# Side-chain changes in a minibinder against a DUF6985 domain-containing protein

The target was a DUF6985 domain-containing protein.

Target sequence: MEINHQTFGKIKFNYGWTKDISLDIFNKHHVLKINIDADEDAEFEINQKKAYIFFENHIDEIAKEVDVAIVSYYDREISDIVSSYTNHKEKQYFLDIIGDKDKIYSLLQPKKIMFPLTFDENVEEFGFLCECDWDKENGIGIKFVNGVLSEIGYQDVLL

Starting binder sequence: LAEEIEAVEQRLRAAYAERDRLRPEFARQARREGAGRQRSGQLLARIPELYFIKRALYIRLRRLQRALARVRARQ

Predicted structure:
Amino acid sequence: MEINHQTFGKIKFNYGWTKDISLDIFNKHHVLKINIDADEDAEFEINQKKAYIFFENHIDEIAKEVDVAIVSYYDREISDIVSSYTNHKEKQYFLDIIGDKDKIYSLLQPKKIMFPLTFDENVEEFGFLCECDWDKENGIGIKFVNGVLSEIGYQDVLL
Amino acid sequence: LAEEIEAVEQRLRAAYAERDRLRPEFARQARREGAGRQRSGQLLARIPELYFIKRALYIRLRRLQRALARVRARQ
Repeated sequence: MEINHQTFGKIKFNYGWTKDISLDIFNKHHVLKINIDADEDAEFEINQKKAYIFFENHIDEIAKEVDVAIVSYYDREISDIVSSYTNHKEKQYFLDIIGDKDKIYSLLQPKKIMFPLTFDENVEEFGFLCECDWDKENGIGIKFVNGVLSEIGYQDVLL
Repeated sequence: LAEEIEAVEQRLRAAYAERDRLRPEFARQARREGAGRQRSGQLLARIPELYFIKRALYIRLRRLQRALARVRARQ
């Protein structure tokens, strides 16, 4: 089922309401899925619409903020993330590239931007889900709350 | 209708409480098991499952709240 929504534009229902978006992020052009949590009746919450409008109006600034934050996250956390890895050459590679943003970006695959339902209907939330080569099962979640980047961690940040 | 809303809200709070309990446990297992692990995949699956449970409960909650508002507006 496909509709033209006044706020979201052309969206189709596929386990939530979805559309593709093109975004320059991590020094590369990517196509991501936007997912907006709602039923087939397309009764979106006011806070979801506000979150999307903010995202759309500030998309370049958000992408630059994510670019910076993800390198900081990598440099801060990678030693702990890979500490138990048994492949010592792989582990050493991830440690060797700390501070090398271009190499870090090459390990990232942004997949989805989520606009969830929230318990507090006055909270405007969205976030990015990314896969990453250093942890293909757990990936990265980047959460924005009321226009502010609030958390980076495994994908469970957004779940 | 009001009792049903409270029941759904209680289930939402329980799902959030379980998610919040599992997140540190998941993080510890992810760090301990490293690449190629099987058991962290089970914890990883539960957290997305709770997300979909919460989403279904939110949709039901909002429908119940709208229904209650319609009933009260007729009075």

All structures and outcomes described here are model-based predictions, and none was tested by experiment.

Step 1. With a change of R to K at position 62, the binder was predicted to bind the target about equally well. In the binder's second helix, R62 had lain against target E45 and formed a salt bridge with it. Lysine, also long and positively charged, did both. The starting design remained the template, the best design so far and the basis for the next change.

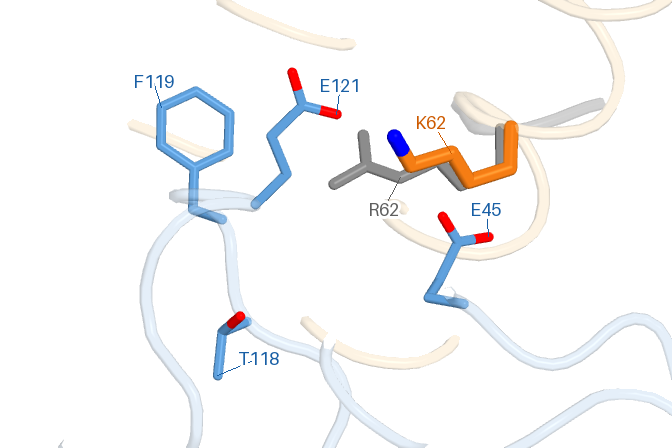
R to K at position 62 near target E45, T118, F119 and E121, with the old side chain in gray, the new one in orange and target residues in blue. The close-ups each come from a single predicted structure, whose polar contacts are dashed; some don't hold up in repeat predictions, and the text doesn't count them.

Step 2. For the variant with Y to I at position 51, the modelled interface bound far worse. Y51, in the second helix, had hydrogen-bonded to target D37 while resting on target M114 and L159. The variant could not be placed reliably on the target. Isoleucine lacks both the hydroxyl and the reach of tyrosine, so it probably could not serve this partly polar, partly hydrophobic site.

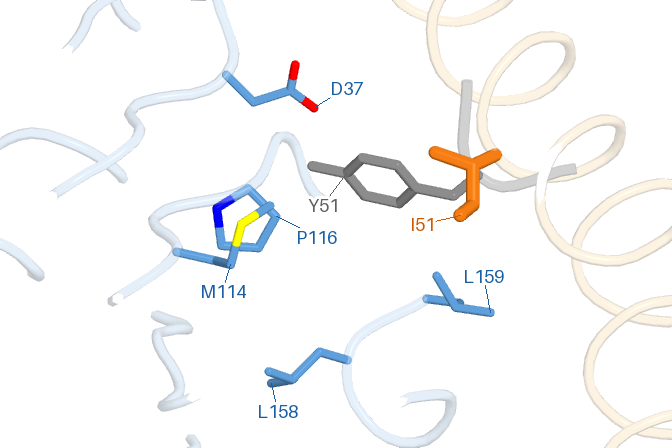
Y to I at position 51, with target D37, M114, P116, L158 and L159.

Step 3. Relative to the template, I to Y at position 47 made the predicted interaction much weaker. I47, a helical turn from binder Y51, had fitted against target D156 and L159. No dependable binding arrangement emerged with tyrosine, which suggested too little room for a large ring.

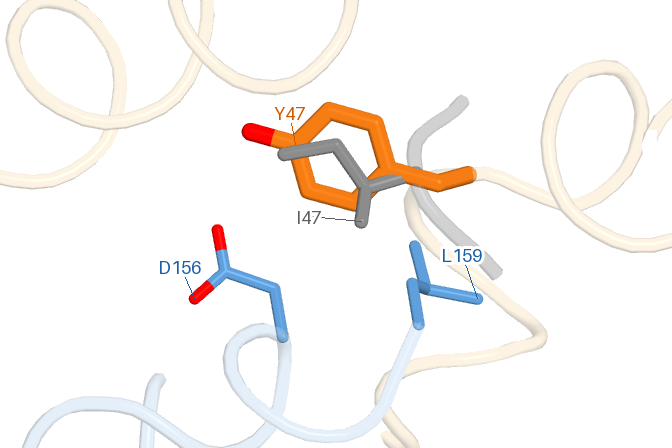
I to Y at position 47, beside target D156 and L159.

Step 4. Here R to M at position 23, together with R to V at position 55, sharply lowered predicted binding. R23, in the first helix, had formed salt bridges with target E151 and D156. R55, in the second, had paired with target D37 and hydrogen-bonded to the backbone of target Y15. Neither hydrophobic replacement could supply such bonds, and the geometry of the complex became uncertain. The share of each change in the loss was unknown.

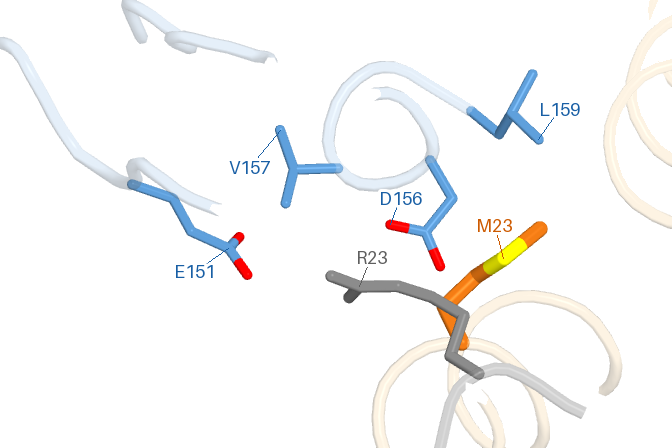
R to M at position 23, with target E151, D156, V157 and L159.

Step 5. Per the model, Y to V at position 58 probably gave a large boost in affinity. Y58, in the second helix, had touched target L117, T118 and F119, whereas valine kept to L117 and T118. Nearby, binder R62 gained a hydrogen bond to the backbone of target F119, and binder R66 a salt bridge with target E45. Some distant contacts lapsed, including the bridge from binder R37 to target D135. A compact hydrophobic side chain may have let the helix settle better against this target loop. The variant became the template.

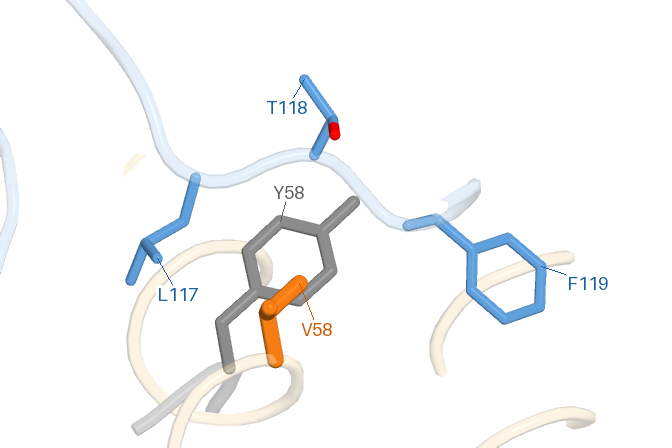
Y to V at position 58, beside target L117, T118 and F119.

Step 6. For E to G at position 33, computed binding was higher. Both residues, in the loop between the binder's helices, only grazed target S84, so direct contact did not explain the gain. Elsewhere, binder R23 gained a hydrogen bond to the backbone of target D156 and binder F26 met target N138, while binder G34 lost its backbone bond to target S84. Glycine may have eased the turn, or helped by removing a negative charge near an acidic surface. The change was carried forward.

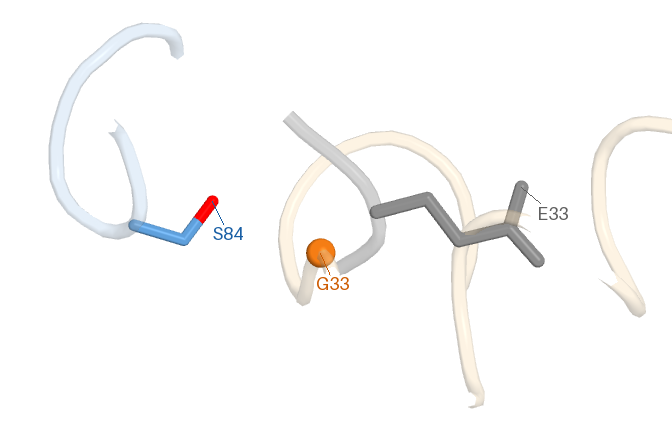
E to G at position 33, near target S84.

Step 7. When R to H at position 23 was introduced, the binder was predicted to bind worse. Histidine kept the hydrogen bond to the backbone of target D156 and lay against D156, V157 and L159, but lacked arginine's salt bridges to target E151 and D156. The lost charge was not necessarily the cause, since a rigid ring may simply have fitted less well. The template kept R23.

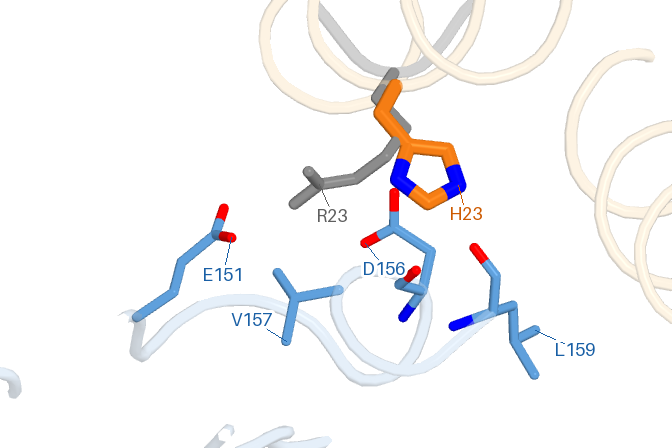
R to H at position 23, with target E151, D156, V157 and L159.

Step 8. For the variant with R to E at position 13, the modelled interface bound much as before. Either residue in this first-helix position leaned on target F119, presumably through its carbon chain, which would explain the indifference to charge. A new salt bridge from binder R31 to target D80 brought no evident net benefit, and the change was not kept.

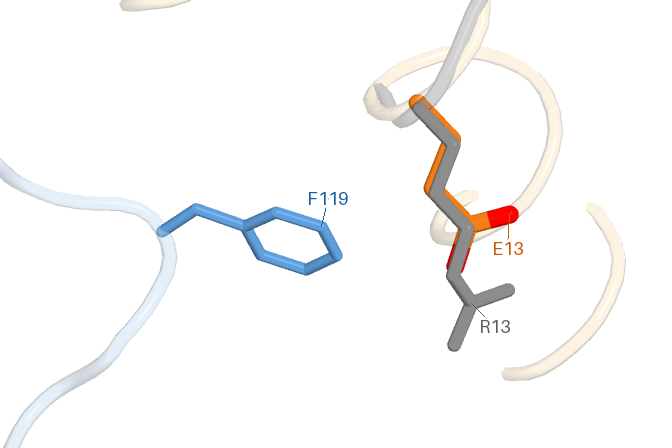
R to E at position 13, beside target F119.

Step 9. Relative to the template, R to H at position 62 made the predicted interaction weaker. In this template, R62 formed salt bridges with target E45 and E121 and hydrogen bonds to the backbone of target T118 and F119. Histidine retained only packing and a hydrogen bond with E45. Since lysine had been tolerated, the site appeared to favor length and positive charge, which the shorter, mostly neutral histidine did not offer.

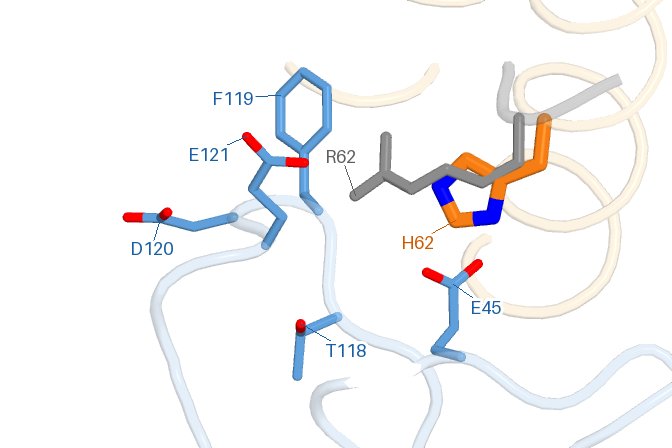
R to H at position 62, with target E45, T118, F119, D120 and E121.

Step 10. Here L to V at position 44 lowered predicted binding. L44, early in the second helix, had rested against target Q155, whereas valine made no consistent contact with the target. Valine was probably too short to span the gap, and its lower preference for helices may have added to the cost.

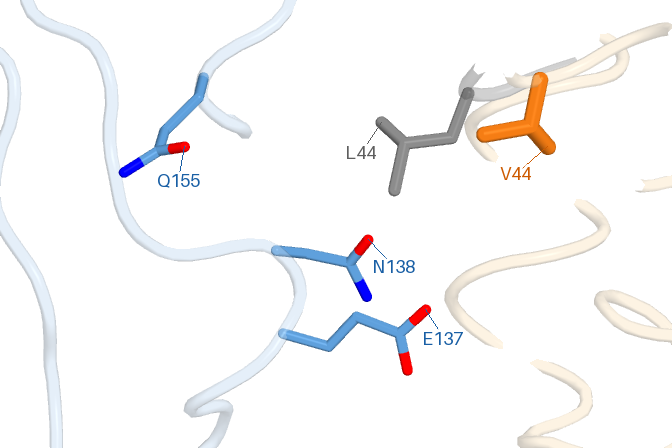
L to V at position 44, near target E137, N138 and Q155.

Step 11. Per the model, A to N at position 30 combined with V to N at position 58 probably lowered affinity a great deal. N30, late in the first helix, kept alanine's contact with target Y154 and added hydrogen bonds to it and to target N138. N58 still touched target L117 but no longer T118. Binder F26 also parted from target N138, and binder R31 lost its backbone bond to target S84. Burying polar amides may have cost more than the new bonds returned, although neither change could be blamed alone.

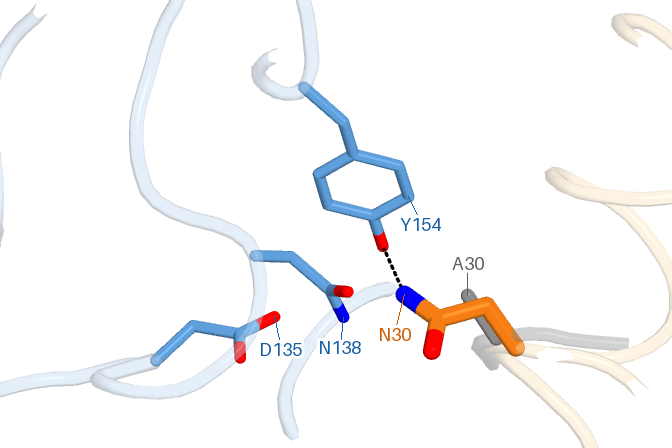
A to N at position 30, with target D135, N138 and Y154.

Step 12. For R to W at position 23, computed binding was far lower. The change removed the side chain that had paired with target E151 and D156, and no trustworthy complex was obtained. Taken with the histidine result, this suggested that rings suited the position poorly, and the larger ring especially so.

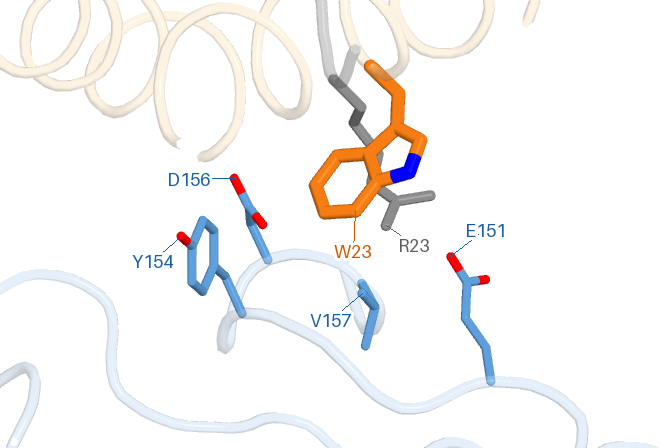
R to W at position 23, with target E151, Y154, D156 and V157.

Step 13. With A to M at position 30, the binder was expected to bind worse. Methionine touched target Y154 as alanine had, but its neighbors gave up contacts: binder F26 with target N138, and binder R31 with target D80 and I81. The longer side chain may have propped this end of the helix away from the target.

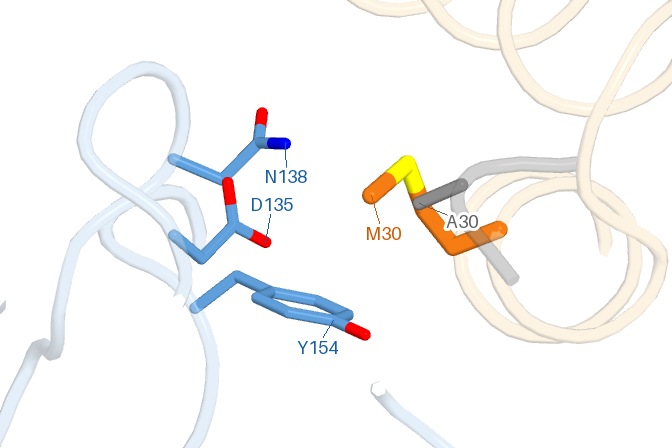
A to M at position 30, with target D135, N138 and Y154.

Step 14. For the variant with R to K at position 23 and R to E at position 62, the modelled interface bound far worse. Both arginines had paired with acidic target residues, and without them the binder had no well-defined placement. Lysine preserved the charge at 23, whereas glutamate reversed it beside target E45 and E121. Repulsion there was the likelier cause, though this step did not separate the two changes.

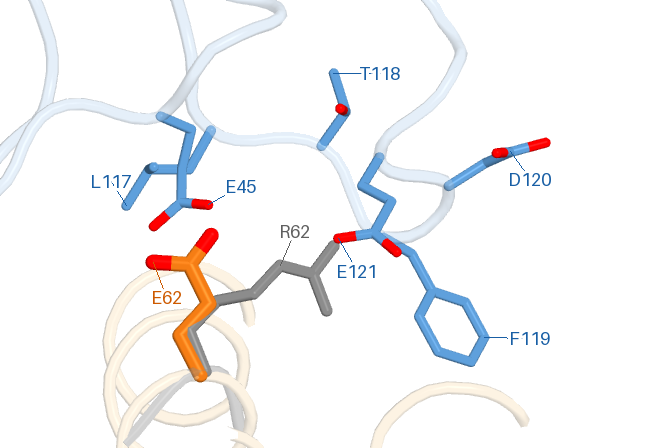
R to E at position 62, overlaid on the template's pose, with target E45, T118, F119, D120 and E121.

Step 15. Relative to the template, P to I at position 48 with R to N at position 55 made the predicted interaction stronger. P48 had sat against target L159, which isoleucine only brushed. N55 replaced arginine's salt bridge to target D37 with a hydrogen bond, gave up a bond to the backbone of target A38, and added contact with target L117. Binder Y16 gained a hydrogen bond to the backbone of target F119, while binder K54 lost one to that of target L159. Removing proline may have steadied the second helix, and asparagine may have fitted more snugly, but neither was tried alone. Both changes entered the template.

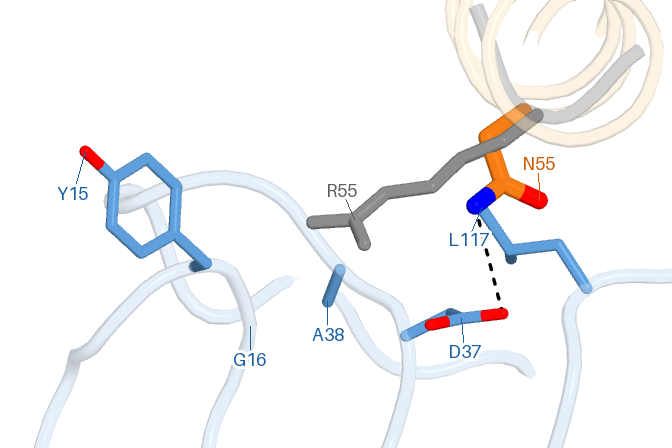
R to N at position 55, with target Y15, G16, D37, A38 and L117.

Step 16. Here V to I at position 58 kept predicted binding about steady. Isoleucine preserved the contacts with target L117 and T118 and also reached F119, as tyrosine once had. A modest, branched hydrophobic shape therefore seemed to matter more than touching F119. The template retained valine.

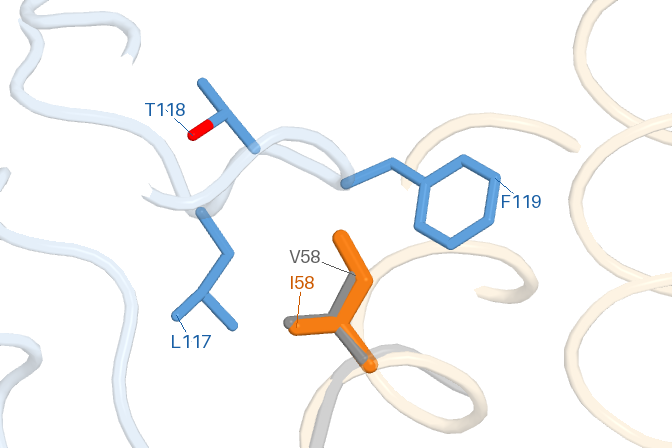
V to I at position 58, beside target L117, T118 and F119.

Step 17. Per the model, I to V at position 48 probably did little to alter affinity. Both side chains made only glancing contact with target L159, so trimming one carbon presumably took little from the interface. The template was unchanged.

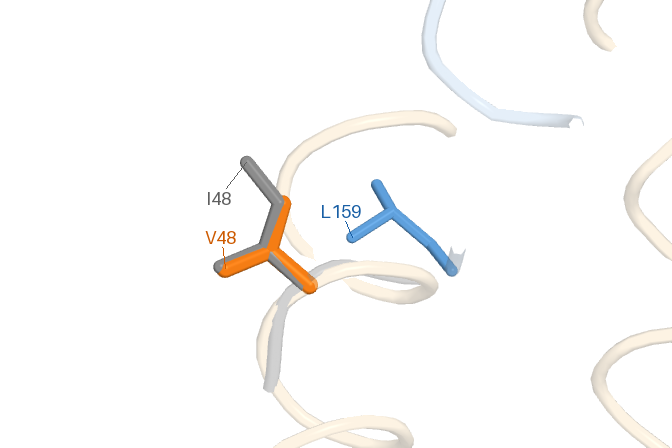
I to V at position 48, near target L159.

Step 18. For R to K at position 23, computed binding was essentially steady. Lysine lost the salt bridges to target E151 and D156, but stayed against D156 and hydrogen-bonded to the target backbone at D156 and L159. This tolerance pointed again to binder E62 as the difficulty in step 14, although the template had since changed. Arginine was retained.

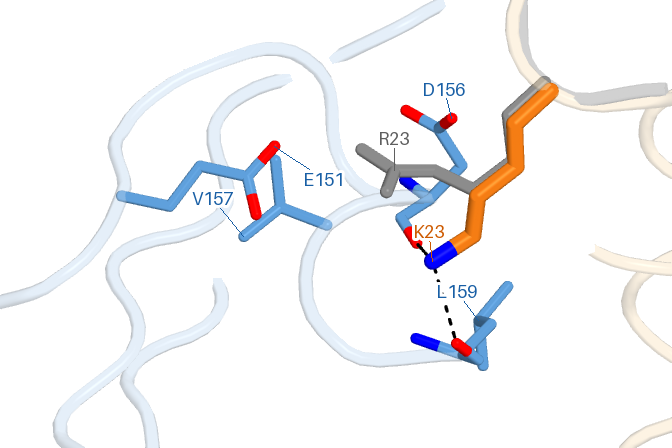
R to K at position 23, with target E151, D156, V157 and L159.

Step 19. When R to N at position 23 and I to V at position 47 were made together, the binder was predicted to bind about equally well. N23 rested on target D156 without arginine's salt bridges or hydrogen bond, and V47 kept isoleucine's contact with target L159. In this setting a positive charge at 23 appeared dispensable, consistent with shape having hindered histidine and tryptophan. Neither change was adopted.

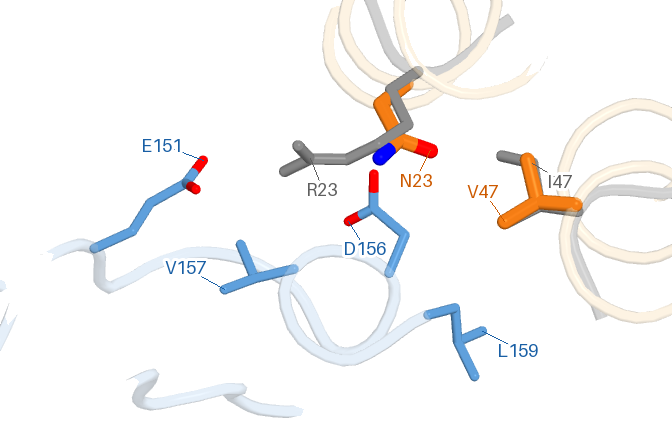
R to N at position 23 and I to V at position 47, with target E151, D156, V157 and L159.

The best design overall was the template from step 15, predicted to bind far better than the start and modelled with a well-defined interface. It carried E to G at position 33, P to I at position 48, R to N at position 55 and Y to V at position 58.

Final binder sequence: LAEEIEAVEQRLRAAYAERDRLRPEFARQARRGGAGRQRSGQLLARIIELYFIKNALVIRLRRLQRALARVRARQ

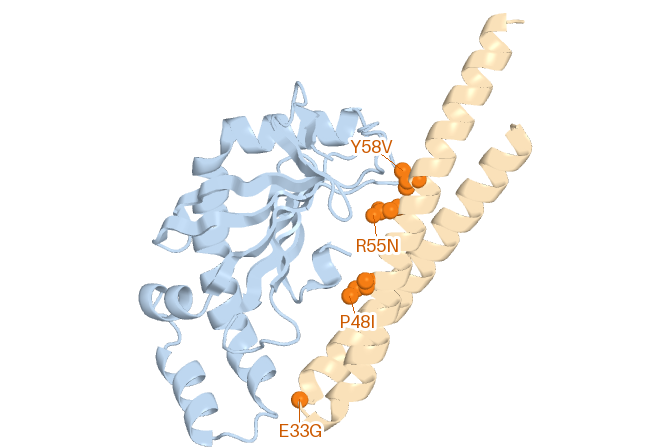
The whole final complex, with the target in pale blue, the binder in pale orange and the side chains that differ from the start as orange spheres.

The predictions favored a binder that met the target's hydrophobic M114, L117 and L159 with closely sized side chains from its second helix. That meant tyrosine at 51, which also bonded to target D37, and isoleucine or valine at 47 and 58. They favored a long cation at 62 facing target E45, leucine at 44 reaching target Q155, a small alanine at 30 against target Y154, and glycine in the loop at 33. Isoleucine or valine at 48 was favored in combination with asparagine at 55. Position 23, beside target D156, accepted arginine, lysine or, alongside V47, asparagine. Binder Y16, F26, R31 and R63 also lined the interface but were never varied.

The predictions disfavored rings at 23, tyrosine at 47 or 58, added bulk at 30, shorter aliphatic residues at 44 or 51, and histidine or, probably, an acid at 62. Hydrophobic replacements at both 23 and 55 also fared poorly, as did asparagines at both 30 and 58. Acidic as the target surface was, a well-fitting side chain often appeared to count for more than an additional salt bridge.